# Substitutions in an antibody Fv directed at a YCII-related domain-containing protein

The target, a YCII-related domain-containing protein: MKYVLYYQSAPDVLEKAPIHGPAHRAYWREFLKNGSLLMIGPFANPEEGAMGIFTTREAAEAFAKEDPFVLNGVVTNWLVREWCECVIPE

The starting Fv, with heavy chain (HC) and light chain (LC) each numbered sequentially: VH: EVQLVESGGGLVQPGGSLRLSCAASGFTSSSIWIHWVRQAPGKGLEWLGEIIHEMFTTDYADSVKGRFTISADTSKNTAYLQMNSLRAEDTAVYYCARPSRLNNELTLLYWGQGTLVTVSS VL: DIQMTQSPSSLSASVGDRVTITCRASQDIRSDLAWYQQKPGKAPKLLIYSASSLQSGVPSRFSGSGSGTDFTLTISSLQPEDFATYYCQQDYSLRLTFGQGTKVEIK

Modelled complex:
């Protein structure tokens, strides 16, 4: 069981993301290092949003609540879905 | 199959400029996440900066900030190191490196073979 | 920046010897330390990550230990292909720093 955090991008994401990118990188690094964040990145068109894959719901929600991208309006909304990974890549 | 190839090294005079390229191939991820590391002759390794292109992130070591710029061209799967105002102490082998995709994203698993930059009058 | 100090700067050893290299950080870096091997004219090769985790494909004679400020790379039985320079690198900070290197030479 994994927990997918989905972000909805703000209309001005392409202007805001570079400004807040360094703080966002420092932020997601800590979750990657403690093992709660497994994968993260924007969709190919970053105006469509981004996602992260977490080991627990609690980590995913904690991530979103204090993310510089959420706090500074780079993203406007988030939600967490439970993902049953039936096929796992090598 | 997985490969990083640096190019663009050579001899340049102090105050000059040079652009290095780091071409990536064989990776399953199309994202450009590249670190630049240099090594002066007979010396240790020095981290210069990183780009995570799709995450809108670049960062630089203080020793090169303002003189060096990292950029990327996704259509060529290539990162660049633009070096300006070169000094004799910039003489080094320049490596590009890519981190692991696991929880050790700052450990450099993949390295190119390096390209030599010599700054001399 | 976090300063990484390796010791010794060089050592001479024979095939079969147990070799120990130390790395000290200027501040607590938890277990956020990697070890690399570099042979002349070659790029560095990752050996150990997270202080003690062995990278895939690296021989089991290599081991890492330590946390906080003091870290050790051990080669349990030195082989001819292990004569190289070894670097530690902290990954606690986004501003990566390397130790000065330890050259392991044939006695």

All structures and effects described here were computed, and none was measured.

## 1. HC T57V

HC Thr57, in CDR-H2, rested against the target's Arg25. Replacing it with valine appeared to boost predicted binding. Val57 kept that contact and also reached target Gly21. Valine has threonine's branched shape with a methyl in place of the hydroxyl, which probably suited the exposed helix surface at the glycine. This variant became the parent, the best design so far and the basis for further substitutions.

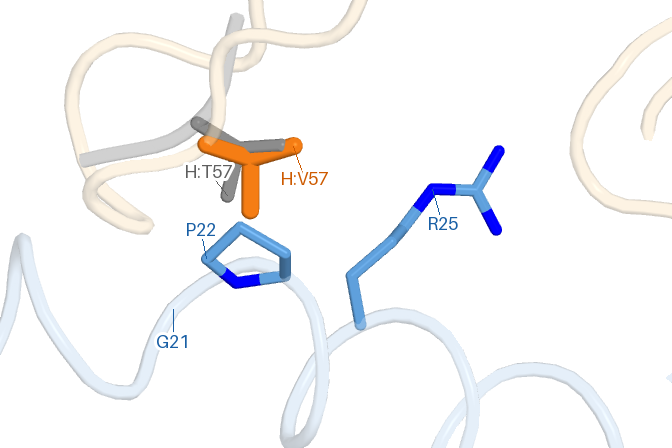
HC T57V near target Gly21, Pro22 and Arg25, with the old side chain in gray, the new one in orange and target residues in blue. Only one of the repeated predictions is pictured each time, with dashes for its possible hydrogen bonds; the text goes by what most predictions agree on, which may be fewer bonds.

## 2. LC D91R

LC Asp91, in CDR-L3, hydrogen-bonded through its backbone to target Arg29. Against the parent, D91R was predicted to bind far more weakly. The backbone bond survived and Arg91 lay against Arg29, but this put a positive charge close to both Arg25 and Arg29 of the target. Repulsion was the likely cause. A salt bridge from LC Arg30 to target Glu30 also disappeared, and the parent was kept.

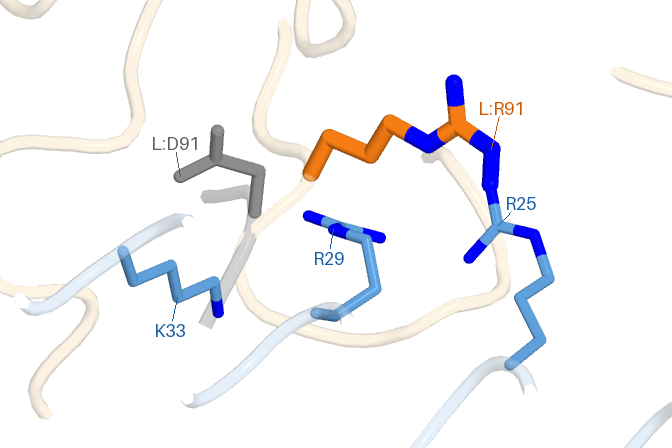
LC D91R with target Arg25, Arg29 and Lys33.

## 3. HC S31N, HC E54S and LC R30G

HC Ser31 had no steady contact with the target, HC Glu54 lay against target Pro42, and LC Arg30 paired with target Glu30. With all three replaced, modelled engagement remained about steady. Asn31 made no lasting contact, Ser54 still met Pro42, and Gly30 gave up the salt bridge. That bridge seemed dispensable, although opposing effects could have cancelled. None of the three was carried forward.

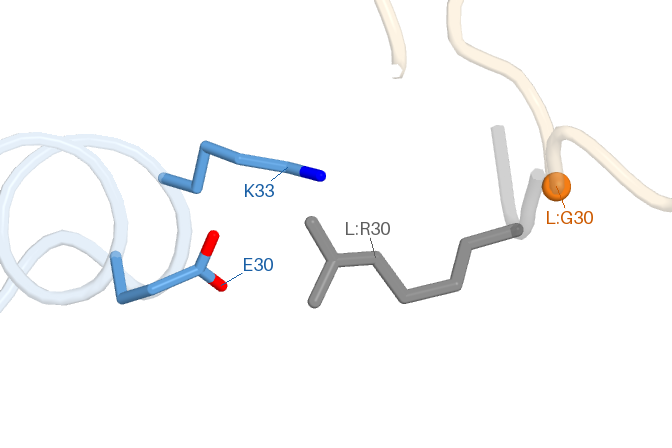
LC R30G with target Glu30 and Lys33.

## 4. LC L94K

LC Leu94, in CDR-L3, nestled against the target's helical Arg25, Ala26 and Arg29. The computed verdict on L94K was greatly reduced binding. The variant could not be placed reliably on the target, so its contacts were unknown. Leucine plausibly covered the alanine and the hydrocarbon stems of the arginines, whereas lysine would bring another positive charge between them. Leu94 stayed.

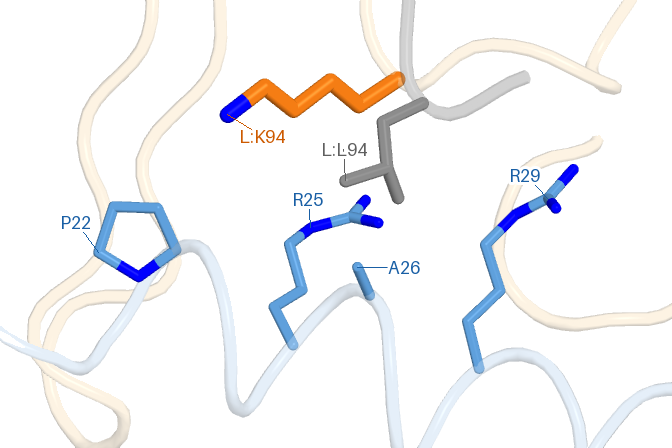
LC L94K with target Pro22, Arg25, Ala26 and Arg29.

## 5. LC Y92R

LC Tyr92 made a backbone hydrogen bond to target Arg29. Arginine here left predicted binding essentially as it was. Arg92 preserved the bond, which needs no particular side chain, and added a salt bridge to target Glu30. Exposed ion pairs often gain little because they compete with water, which may explain the flat result. The parent kept Tyr92.

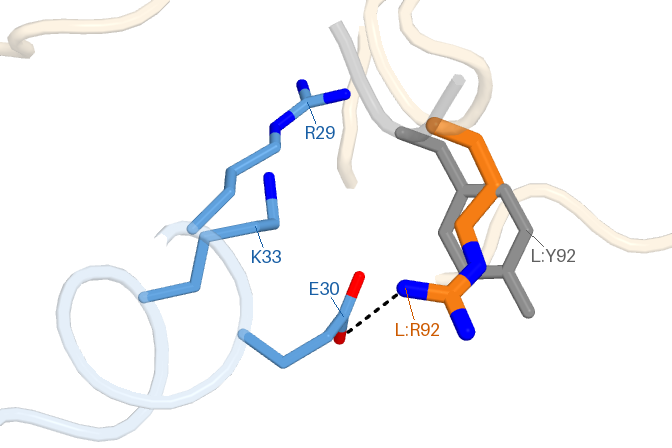
LC Y92R with target Arg29, Glu30 and Lys33.

## 6. HC W33Y, HC V57L and LC L94Y

HC Trp33 touched target Trp28, HC Val57 met Gly21 and Arg25, and LC Leu94 covered Arg25, Ala26 and Arg29. The triple variant was predicted to be strongly destabilizing for binding, and no dependable arrangement of the complex emerged. Larger side chains at 57 and 94 might have crowded the helix, but no single substitution could be blamed. All were discarded.

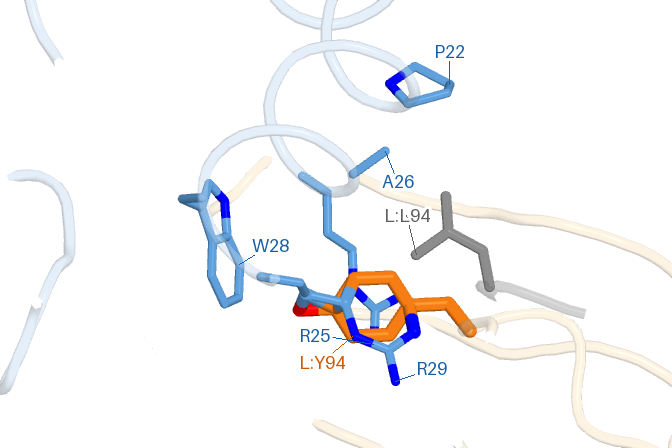
LC L94Y with target Pro22, Arg25, Ala26, Trp28 and Arg29.

## 7. LC D91S

LC Asp91, with its backbone bond to target Arg29, was next changed to serine. D91S appeared to improve binding in the model and gave the new parent. Ser91 held the same bond and gained nothing visible, so the contacts did not explain the improvement. A small, neutral side chain may have fitted more easily than either aspartate or arginine. The bridge from LC Arg30 to target Glu30 was lost here too, suggesting that its loss was not the main problem with D91R.

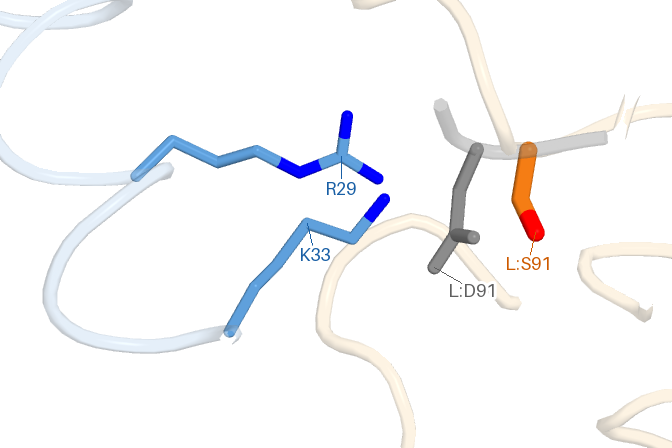
LC D91S with target Arg29 and Lys33.

## 8. HC F56W

HC Phe56, in CDR-H2, sat in a nonpolar patch formed by target Leu14, Ala17, Pro18 and Pro46. Compared with the parent, F56W was about equivalent in predicted binding. The larger ring kept Ala17, Pro18 and Pro46 and reached Pro42 and Phe69, but left Leu14, while HC Val57 lost touch with Gly21. These gains and losses may have balanced. Phe56 remained in the parent.

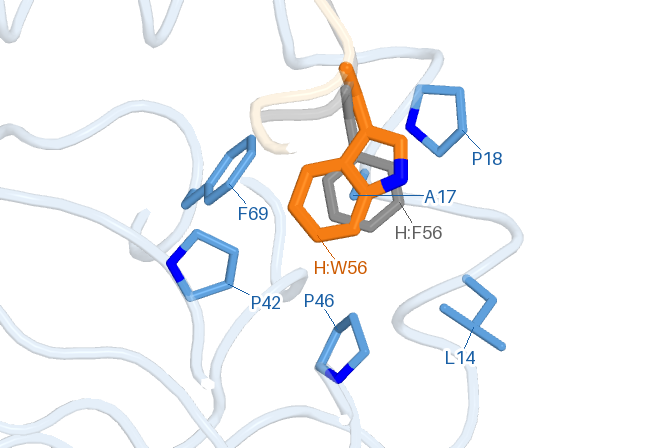
HC F56W with target Leu14, Ala17, Pro18, Pro42, Pro46 and Phe69.

## 9. HC F56L

The same phenylalanine, lying on target Leu14, Ala17, Pro18 and Pro46, was changed to leucine. Predicted engagement faded sharply, and the binder's position became uncertain. Since leucine is also hydrophobic, the patch probably needed the breadth of an aromatic ring, whose flat face stacks well on prolines. The substitution was dropped.

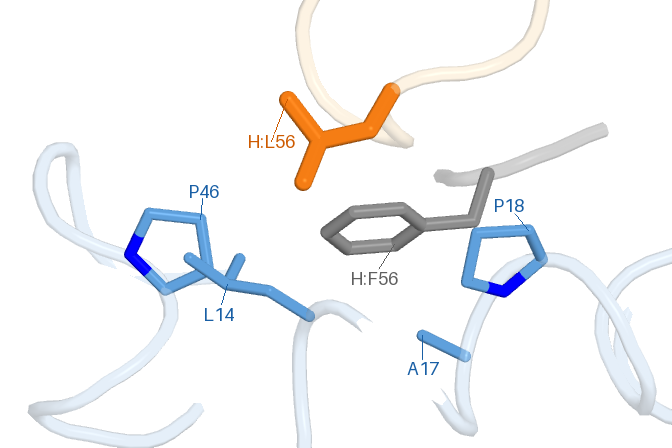
HC F56L with target Leu14, Ala17, Pro18 and Pro46.

## 10. HC E54N, HC F56W and LC S31N

In the parent, HC Glu54 only grazed target Pro42, HC Phe56 occupied the nonpolar patch, and LC Ser31 had no steady partner. The verdict on this combination was improved predicted binding, and all three substitutions were carried forward.

Asn54 still just brushed Pro42, Trp56 again extended to Pro42 and Phe69, and LC Asn31 hydrogen-bonded to target Lys33. Target Arg29 gained a salt bridge with LC Asp32, though it also came near the like-charged LC Arg30. Because F56W alone had been neutral, the gain presumably involved one or both asparagine substitutions, perhaps acting together with it.

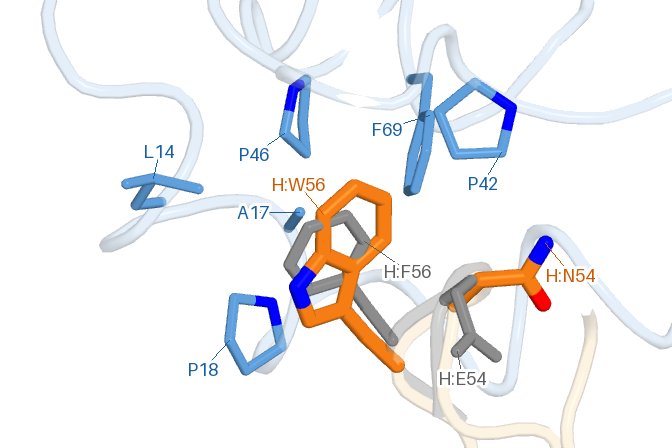
HC F56W and HC E54N with target Leu14, Ala17, Pro18, Pro42, Pro46 and Phe69.

## 11. HC S100Q and LC N31F

HC Ser100, in CDR-H3, made no steady contact, while LC Asn31 bonded to target Lys33. Together, S100Q and N31F strengthened predicted binding, and this variant became the parent. Neither new side chain held a contact with the target. The Lys33 hydrogen bond was gone, as were both the favorable and the repulsive LC charge pairings with target Arg29. The contacts offered no clear explanation, and neither substitution could be credited alone.

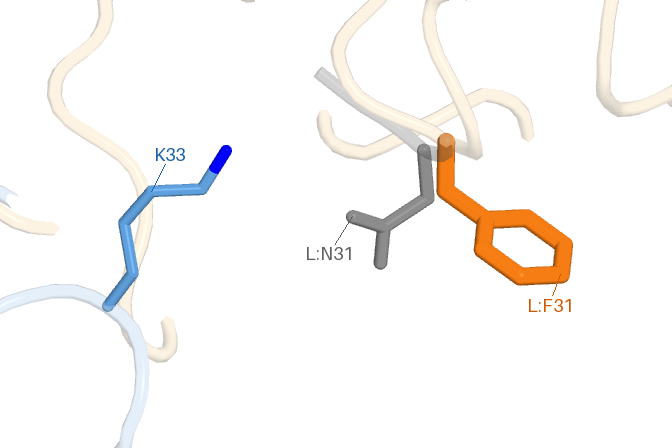
LC N31F with target Lys33.

## 12. HC W33F

HC Trp33, in CDR-H1, leaned on target Trp28. Phenylalanine in its place was computed to be roughly neutral for binding. Phe33 only skimmed Arg25 and Trp28, suggesting that close packing by the larger ring was not essential. The parent retained Trp33.

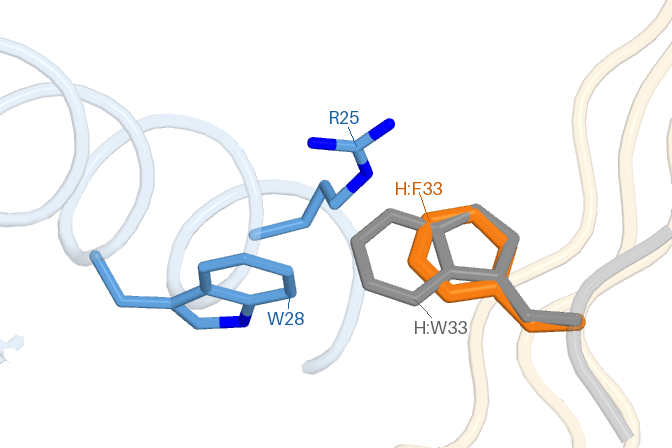
HC W33F with target Arg25 and Trp28.

## 13. HC W56F

HC Trp56 spanned target Ala17, Pro18, Pro42, Pro46 and Phe69. Reverting it to phenylalanine appeared to compromise predicted binding. Phe56 regained Leu14, and HC Val57 regained Gly21, but the ring no longer reached Pro42 or Phe69. Tryptophan therefore had an advantage in this parent that it had lacked in variant 8. Its value probably depended on the intervening substitutions, possibly nearby HC Asn54. Trp56 was kept.

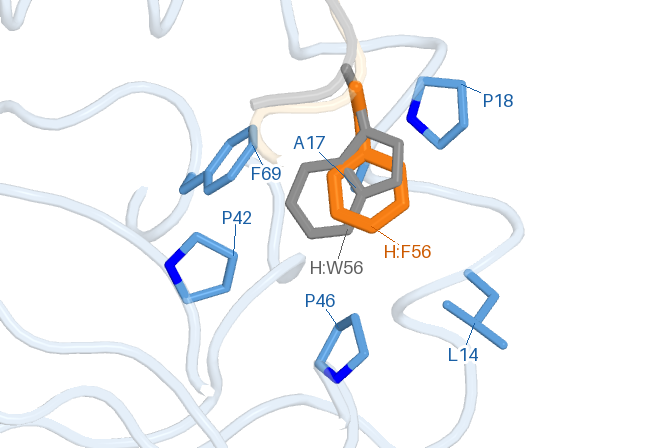
HC W56F with target Leu14, Ala17, Pro18, Pro42, Pro46 and Phe69.

## 14. LC D32S

LC Asp32, in CDR-L1, formed a salt bridge with target Lys33. Set beside the parent, D32S showed much the same predicted binding. Ser32 had no steady contact, so this ion pair, like those with target Glu30, seemed to contribute little. Asp32 stayed.

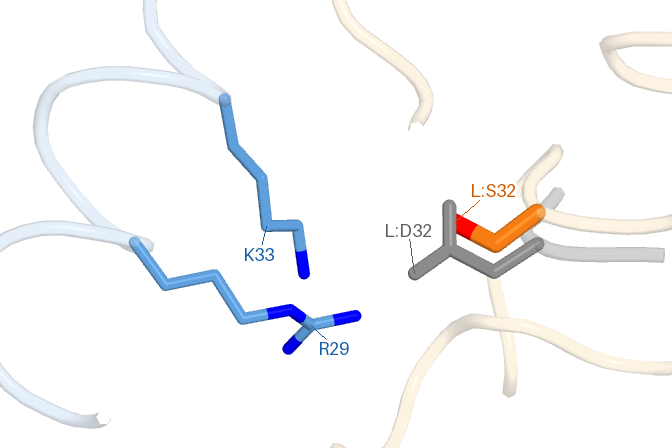
LC D32S with target Arg29 and Lys33.

## 15. HC W33F, HC I34V and LC Y92K

HC Trp33 contacted target Trp28, HC Ile34 had no steady target contact, and LC Tyr92 made its backbone bond to target Arg29. The combined variant's expected engagement held about level. Phe33 again touched Arg25 and Trp28 only lightly, Val34 made no lasting contact, and Lys92 kept the backbone bond. This agreed with the tolerance already seen at HC 33 and LC 92. The parent was unchanged.

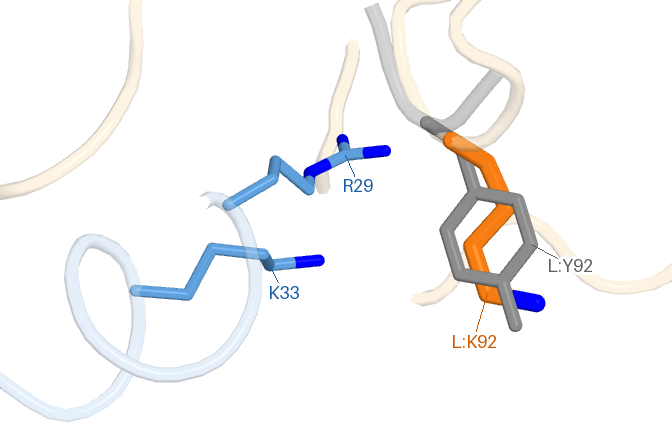
LC Y92K with target Arg29 and Lys33.

## The final design

Variant 11 was the best overall. It carried HC E54N, F56W, T57V and S100Q with LC S31F and D91S, and was predicted to bind far better than the starting Fv, with a confidently modelled interface.

Its sequence: VH: EVQLVESGGGLVQPGGSLRLSCAASGFTSSSIWIHWVRQAPGKGLEWLGEIIHNMWVTDYADSVKGRFTISADTSKNTAYLQMNSLRAEDTAVYYCARPQRLNNELTLLYWGQGTLVTVSS VL: DIQMTQSPSSLSASVGDRVTITCRASQDIRFDLAWYQQKPGKAPKLLIYSASSLQSGVPSRFSGSGSGTDFTLTISSLQPEDFATYYCQQSYSLRLTFGQGTKVEIK

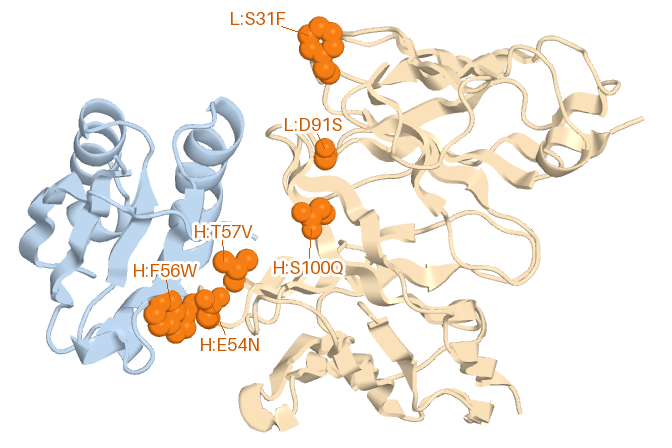
The whole final complex, with the target in pale blue, the binder in pale orange and side chains that differ from the start as orange spheres.

## What the predictions favored for this target

The predictions favored a large aromatic at HC 56 against the target's proline-rich patch, with tryptophan best in the final context and leucine poorly tolerated. Along the helical surface around target Arg25, they favored compact nonpolar side chains: valine at HC 57 and leucine at LC 94. At LC 91, small, neutral serine did best while preserving the backbone bond to target Arg29.

Other contacts in the final model were never varied, so their importance remained untested. HC Glu50 paired with target Arg25, HC Ile52 and Met55 lay on Trp28, and HC Leu106 lay on Leu32. HC Arg101 hydrogen-bonded to the target backbone at Leu32 and Leu37, and HC Asn104 did so at Lys33.

HC 33 accepted phenylalanine, LC 92 accepted basic side chains, and salt bridges to target Glu30 or Lys33 seemed to matter little. The clearest things to avoid, according to the predictions, were positive charge at LC 91 or LC 94, beside target Arg25 and Arg29, and loss of the aromatic ring at HC 56.